Engineer: This site on BolA, a protein from Pentapetalae plants, mixes exposed hydrocarbon with positive and negative charges along a helical face and a neighbouring strand. How does a nanobody cover the greasy parts without leaving buried charges unpaired?

The target is: MASRAVASRAIRIKTKLSSELKPVLIDVEDVSHQHAGHAAVKHSGSGGETHFNVKIVSDKFDGQSLVKRHRMVYGLLDDELGSGLHALSIVAKTPKEA

The starting nanobody is: EVQLVESGGGLVQPGGSLRLSCTASGMIFRFREMGWYRQAPGNQRELAATIFGLTINFYADSVKGRFTISRDKNTVYLQMNSLKPEDTAVYYCHLGRYRGLRPAAEYWGQGTQVTVSS

Here is the predicted structure of the unmutated complex.
Amino acid sequence: MASRAVASRAIRIKTKLSSELKPVLIDVEDVSHQHAGHAAVKHSGSGGETHFNVKIVSDKFDGQSLVKRHRMVYGLLDDELGSGLHALSIVAKTPKEA
Amino acid sequence: EVQLVESGGGLVQPGGSLRLSCTASGMIFRFREMGWYRQAPGNQRELAATIFGLTINFYADSVKGRFTISRDKNTVYLQMNSLKPEDTAVYYCHLGRYRGLRPAAEYWGQGTQVTVSS
Repeated sequence: MASRAVASRAIRIKTKLSSELKPVLIDVEDVSHQHAGHAAVKHSGSGGETHFNVKIVSDKFDGQSLVKRHRMVYGLLDDELGSGLHALSIVAKTPKEA
Repeated sequence: EVQLVESGGGLVQPGGSLRLSCTASGMIFRFREMGWYRQAPGNQRELAATIFGLTINFYADSVKGRFTISRDKNTVYLQMNSLKPEDTAVYYCHLGRYRGLRPAAEYWGQGTQVTVSS
């Protein structure tokens, strides 16, 4: 029964990143509506959970270049990227950088 | 299985322009990262530019404002303007897919020579 209630992509992203990166700060924002202005987009006004901004502050990024941090987040979200997550904007910092 | 076709290198005078392209084939498109690394003789391979998805770009400080990376499906492009002698290197196409905290697949091109000389 618990698995029947499929969590939103926003919740799945937040849960996955929180579990793996143990962040001191995480913010997951669905911004799909900002990309709904083109003729081929949905009529509903609420997005299909396709575009997200993610801010993460975690010690797990210590010693990692910005490119490597992006690889880490993309790797953790590869299943989402394969199933409808179209675009991902990432701010990934250590607590010292925050 | 994955085949990379790189093109666009060559000899150019300082201040000139070149456009590199790299097309990946032989695999279903699942690369999250496509980009370009370069290696001058005697140096380690270094990032020039890379793109995640279609829009998230990273550039080495030495090329910012002069190079532009872009991607169309399985083809990545590097527009190189205002070229300098220090841009002389072999440029390697790089493709990446990651799962968890490690590479799932990673591929490198054969390299294309860019030479900037007066």

Analyst: All structures and outcomes here are computed, so real binding may differ. Numbering is sequential along each chain, not an antibody scheme. Mutations are always in the binder, and each design is compared with the reference, the best so far.

Engineer: Does R30T+F58Q+Y98K give the target a stronger partner than the start? R30 in CDR1 has no steady contact, F58 in CDR2 covers target L66, V67 and H70, and Y98 in CDR3 packs and hydrogen-bonds with target R71.

Analyst: No, a far weaker one is predicted, with no reliable pose. Glutamine may cover the hydrophobic patch poorly, and lysine may repel R71.

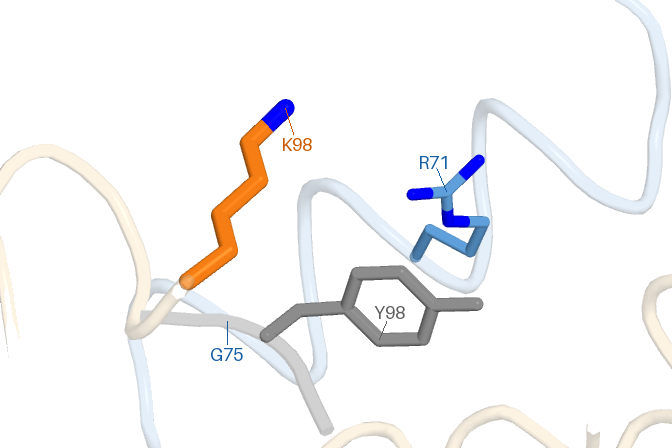
Y98K near target R71 and G75, with the old side chain gray, the new orange and the target blue. Only one of the repeated predictions is pictured each time, with dashes for its possible hydrogen bonds; the text follows the consensus of the predictions, so the two can differ.

Engineer: Would you expect T50I+I56M+L101F to help engagement? In CDR2, T50 touches target V67, and I56 grazes H70, Y74 and L88. In CDR3, L101 rests on target M72 and L76.

Analyst: Yes, it should help, and this becomes the reference. I50 keeps V67, M56 packs against H70 and S89, and F101 adds L21. Binder E33 now packs on target R71, though Y37 and Y98 lose their hydrogen bonds to it. Methionine's reach and the larger ring plausibly bury more surface, but their shares are unknown.

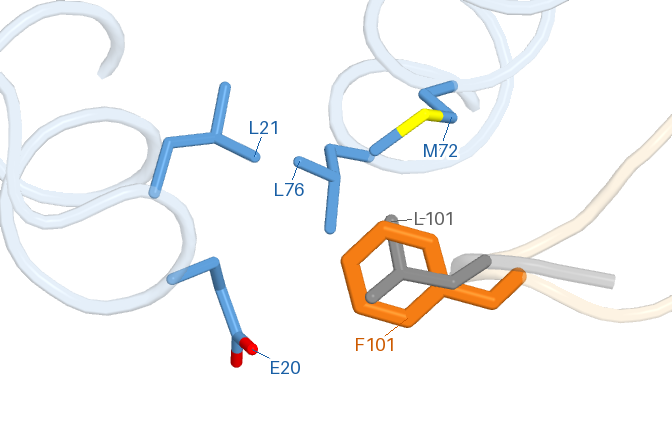
L101F with target E20, L21, M72 and L76.

Engineer: Does R32Y+I50L+F52Y retain less affinity? R32 in CDR1 forms a salt bridge and backbone hydrogen bond with target D78 and touches L81. I50 meets V67, and F52 in CDR2 spans target V67, H70, R71 and Y74.

Analyst: Yes, far less is predicted. L50 keeps V67, but Y32 has no steady contact and Y52 keeps only Y74. New contacts, including binder F31 on target L81, apparently cannot replace the lost charge pair and packing.

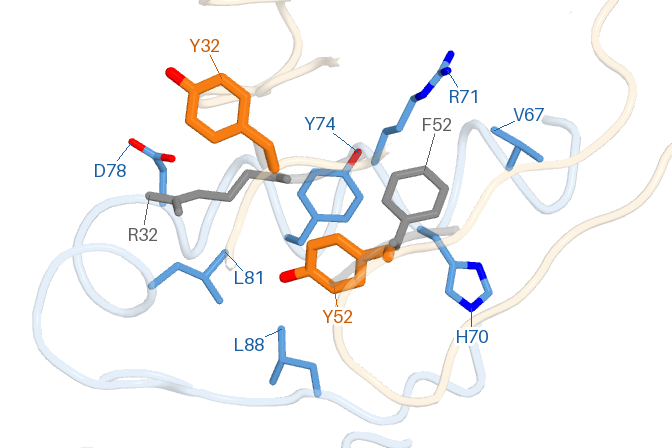
F52Y and R32Y with target V67, H70, R71, Y74, D78, L81 and L88.

Engineer: Would F52V+M56H+Y98H disrupt binding? F52 spans the target's helix, M56 reaches its H70 and S89, and Y98 lies against its R71.

Analyst: Yes, predicted binding is badly disrupted, and no convincing pose emerges. Valine and the more polar histidines probably leave the helix poorly covered.

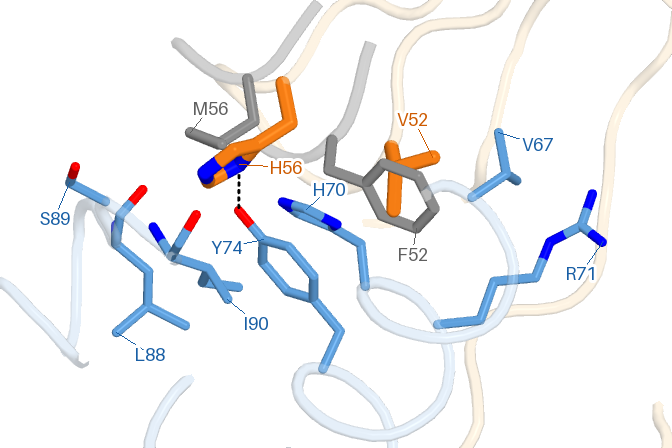
M56H and F52V with target V67, H70, R71, Y74, L88, S89 and I90.

Engineer: Does R32Y+F52L+F58Q make a stronger partner? R32 pairs with target D78, while F52 and F58 share target V67 and H70.

Analyst: No, a much weaker one is expected. Y32 disengages, L52 loses R71 and Y74, Q58 loses H70, and binder I50 leaves V67. Binder R30 finds target H86, but that seems little compensation for the thinner packing.

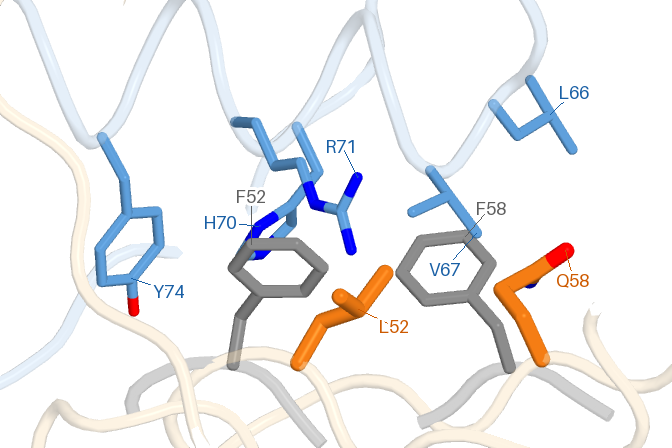
F52L and F58Q with target L66, V67, H70, R71 and Y74.

Engineer: Should M56D+Y98F+F101W help engagement? M56 touches target H70 and S89, Y98 touches R71, and F101 covers L21, M72 and L76.

Analyst: No, predicted engagement is about the same, so the reference stays. D56 hydrogen-bonds to H70 and Y74, F98 keeps R71, and W101 keeps only M72. New polar bonds may offset lost packing.

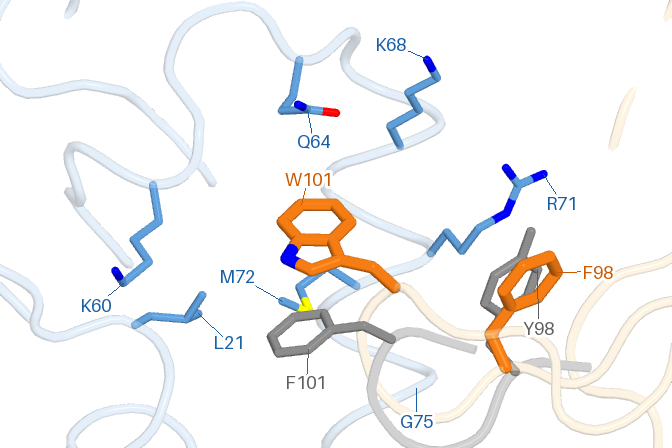
F101W and Y98F with target L21, K60, Q64, K68, R71, M72 and G75.

Engineer: Does R32W+F52H+F101I retain less affinity? The old residues meet the target's D78, its helix around H70, and its L21, M72 and L76 patch, respectively.

Analyst: Yes, much less is expected. W32 finds no steady partner, H52 keeps only R71 and Y74, and I101 only M72. Binder R30 and F31 gain contacts, but losing both charge pairing and hydrophobic cover likely outweighs them.

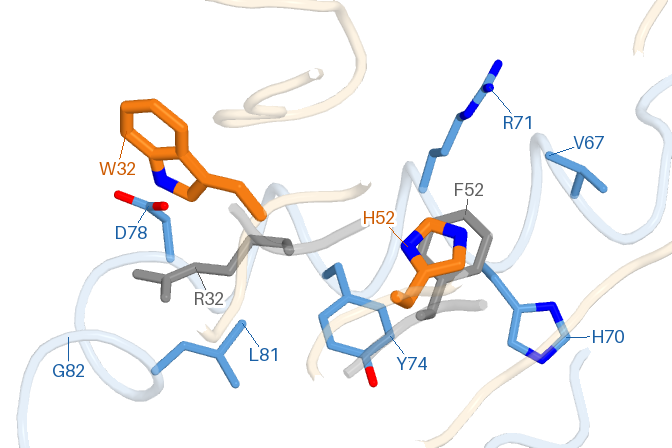
F52H and R32W with target V67, H70, R71, Y74, D78, L81 and G82.

Engineer: Would I50T+F58L+R99K disrupt binding? I50 touches target V67, F58 covers L66, V67 and H70, and R99 in CDR3 pairs with target D78.

Analyst: No, it enhances predicted binding and becomes the reference. T50 only grazes V67, L58 keeps the ring's partners, and K99 packs on D78 while pairing with D79. Binder framework L47 now reaches V67, and Y37 and Y98 regain their hydrogen bonds to target R71, though E33 stops packing on it. Smaller side chains may let the framework settle closer.

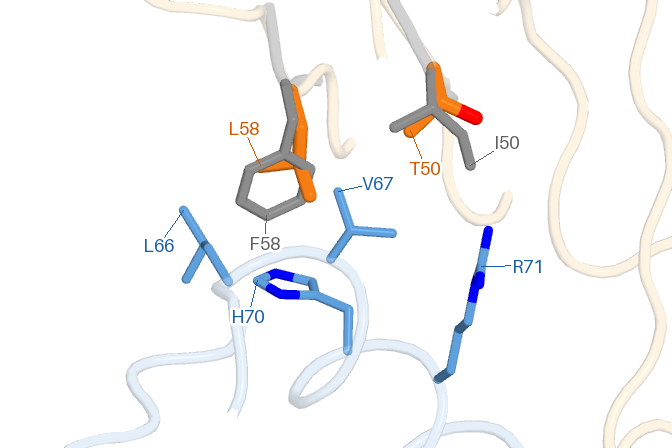
F58L and I50T with target L66, V67, H70 and R71.

Engineer: Is M56L+L58T+K99E a stronger partner? M56 now contacts target H70, L88 and S89, L58 covers L66, V67 and H70, and K99 pairs with D79.

Analyst: No, a far weaker one is predicted, without a dependable pose. Glutamate would face the acidic D78 and D79, and threonine offers less hydrophobic surface.

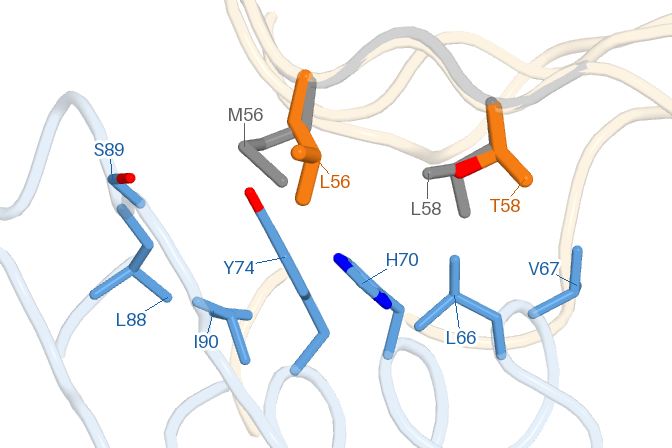
M56L and L58T laid onto the earlier pose, with target L66, V67, H70, Y74, L88, S89 and I90.

Engineer: Would R32L+F52L+R97Y help engagement? R32 and CDR3's R97 both form salt bridges with target D78, and F52 spans the helix.

Analyst: No, it should hinder engagement severely, and the pose is uncertain. Neither replacement for arginine can balance D78, and leucine probably covers less helix than the ring.

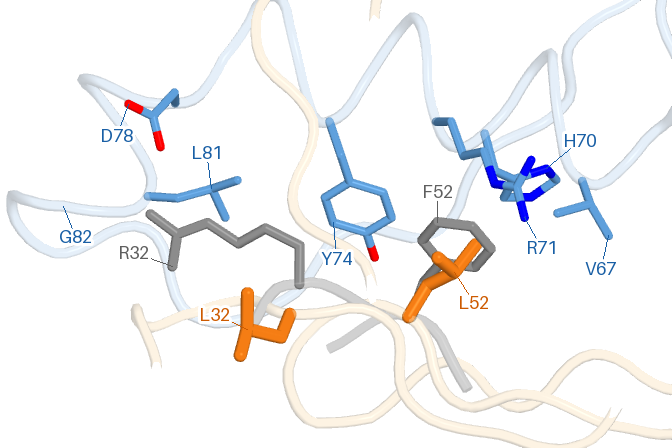
F52L and R32L with target V67, H70, R71, Y74, D78, L81 and G82.

Engineer: Does G53A+L58H+F101I retain less affinity? G53 in CDR2 brushes target Y74, while L58 and F101 cover the target's patches around V67 and M72.

Analyst: Yes, far less is predicted, with no settled pose. Histidine's polarity and isoleucine's shorter reach may weaken both patches. Alanine's part is unclear.

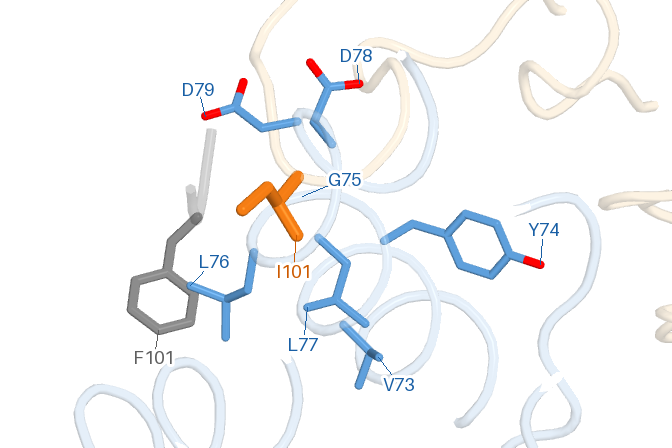
F101I laid onto the earlier pose, with target V73, Y74, G75, L76, L77, D78 and D79.

Engineer: Would E33G+H94W+G100S disrupt binding? E33 in CDR1 forms a salt bridge with target R71. In CDR3, H94 grazes R71, and G100 hydrogen-bonds to target G75, backbone to backbone.

Analyst: Yes, modelled binding suffers greatly, and no trustworthy pose remains. R71 loses its counter-charge, while tryptophan and serine may crowd a close approach.

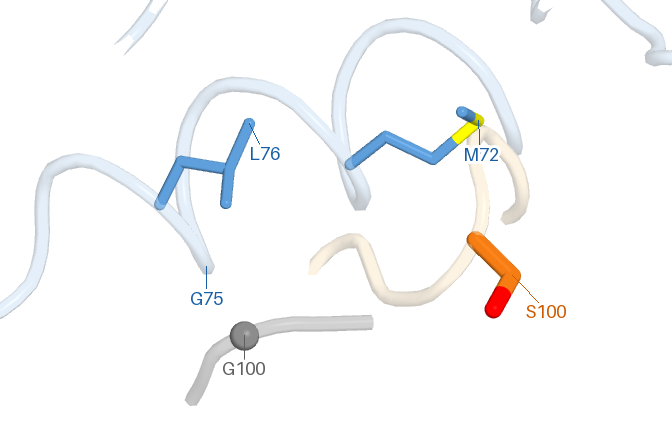
G100S laid onto the earlier pose, with target M72, G75 and L76.

Engineer: Does G53V+Y98W+F101I give a stronger partner? G53 skims target Y74, Y98 packs and hydrogen-bonds with R71, and F101 covers the M72 patch.

Analyst: No, a much weaker one is predicted. W98 packs without the hydrogen bond, and I101 loses steady contact. V53 gains a backbone hydrogen bond to Y74, and binder L54 and T55 reach target H86 and L88. CDR3's loosened hold probably matters more.

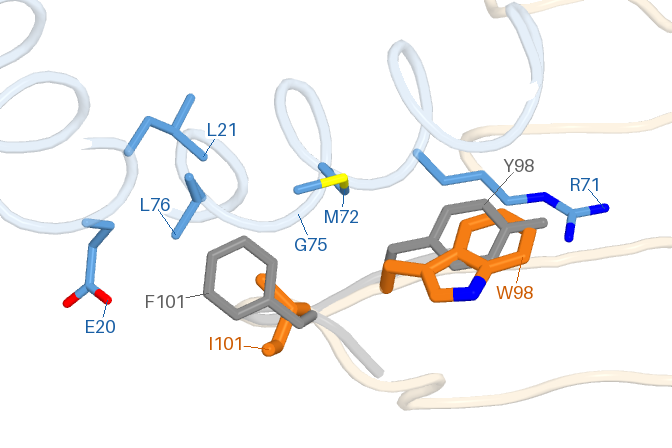
Y98W and F101I with target E20, L21, R71, M72, G75 and L76.

Engineer: Should R32S+R97G+Y98L help engagement? Both arginines pair with target D78, and Y98 holds target R71.

Analyst: No, it should hinder it greatly, with no credible pose. D78 loses these charge partners and R71 its aromatic neighbour, and either loss could matter.

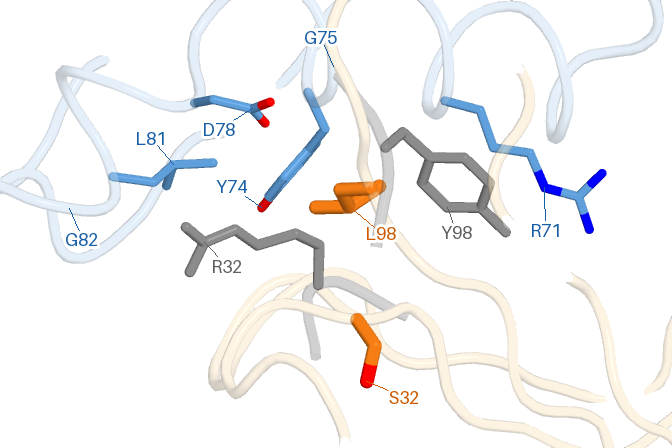
Y98L and R32S with target R71, Y74, G75, D78, L81 and G82.

Engineer: Does F52L+G53E+K99D retain less affinity? F52 spans the target's helix, G53 lies by its Y74, and K99 meets its D78 and D79.

Analyst: Yes, far less is expected, and the placement is unreliable. Added negative charge likely repels the target's aspartates, on top of losing the ring.

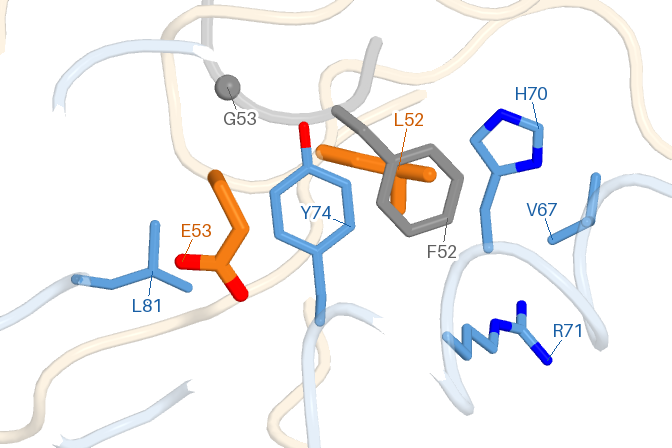
F52L and G53E with target V67, H70, R71, Y74 and L81.

Engineer: Would M56T+L58Y+K99S disrupt binding? M56 reaches the target's strand, L58 covers its V67 patch, and K99 pairs with its D79.

Analyst: Yes, predicted binding falls sharply, with no clear pose. Threonine may fall short, tyrosine's hydroxyl may suit the patch poorly, and serine cannot form the salt bridge.

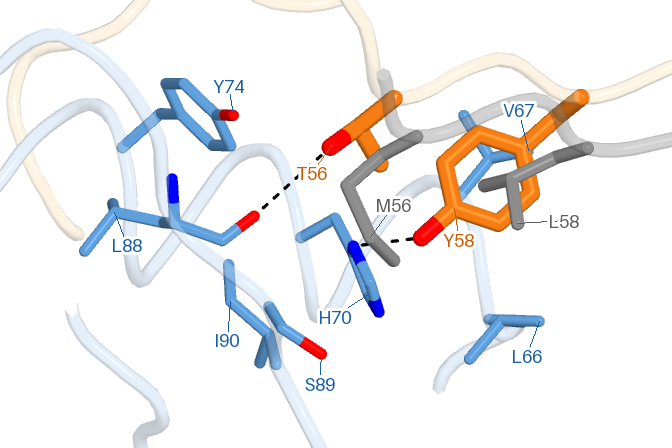
M56T and L58Y with target L66, V67, H70, Y74, L88, S89 and I90.

Engineer: Is F52Y+G53R+F101Y a stronger partner? F52 covers target V67, H70, R71 and Y74, G53 grazes Y74, and F101 covers L21, M72 and L76.

Analyst: No, a far weaker one is predicted, in a different pose. Y52 hydrogen-bonds to D78 and the Y74 backbone, R53 pairs with D78, and Y101 contacts target K16, G75 and L76. These contacts alone don't explain the drop, but the tyrosines no longer cover V67 or M72.

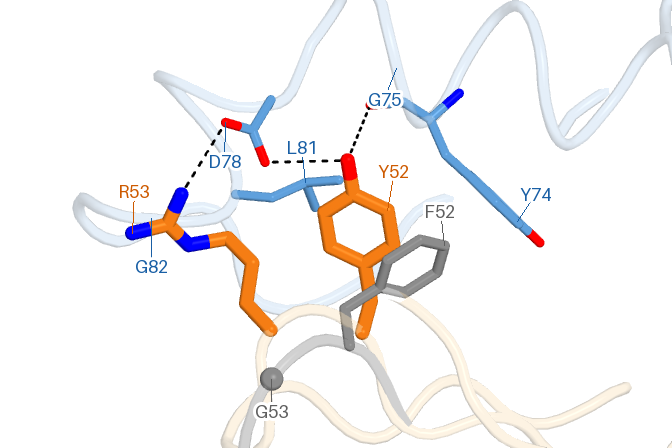
F52Y and G53R, with the old binder laid onto the new pose, beside target Y74, G75, D78, L81 and G82.

Engineer: Which design is best overall?

Analyst: The one carrying I56M+F58L+R99K+L101F, with position 50 back to threonine. Its predicted binding is far better than the start's, and its modelled interface is confident.

Its sequence is: EVQLVESGGGLVQPGGSLRLSCTASGMIFRFREMGWYRQAPGNQRELAATIFGLTMNLYADSVKGRFTISRDKNTVYLQMNSLKPEDTAVYYCHLGRYKGFRPAAEYWGQGTQVTVSS

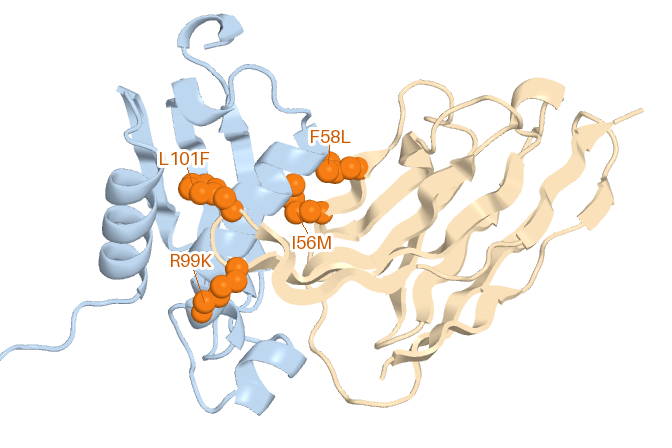
The final complex, target pale blue and binder pale orange, with side chains that differ from the start as orange spheres.

Engineer: What does this target want from a binder?

Analyst: Mutations come in groups, so individual roles are inferred. The predictions favor hydrophobic cover from the binder: F52 across the target's helix, L58 and L47 at target V67, M56 reaching the strand, and F101 over target L21, M72 and L76. They also favor matched charges, with binder R32, R97 and K99 facing target D78 and D79, and binder E33, supported by Y37 and Y98, holding target R71. Binder G100 lets the backbones meet at target G75.

There seems to be some latitude, since aspartate at 56, phenylalanine at 98 and tryptophan at 101 are tolerated together. The predictions argue against replacing R32 or F52, and against polar side chains at 58, acids at 99 and isoleucine at 101.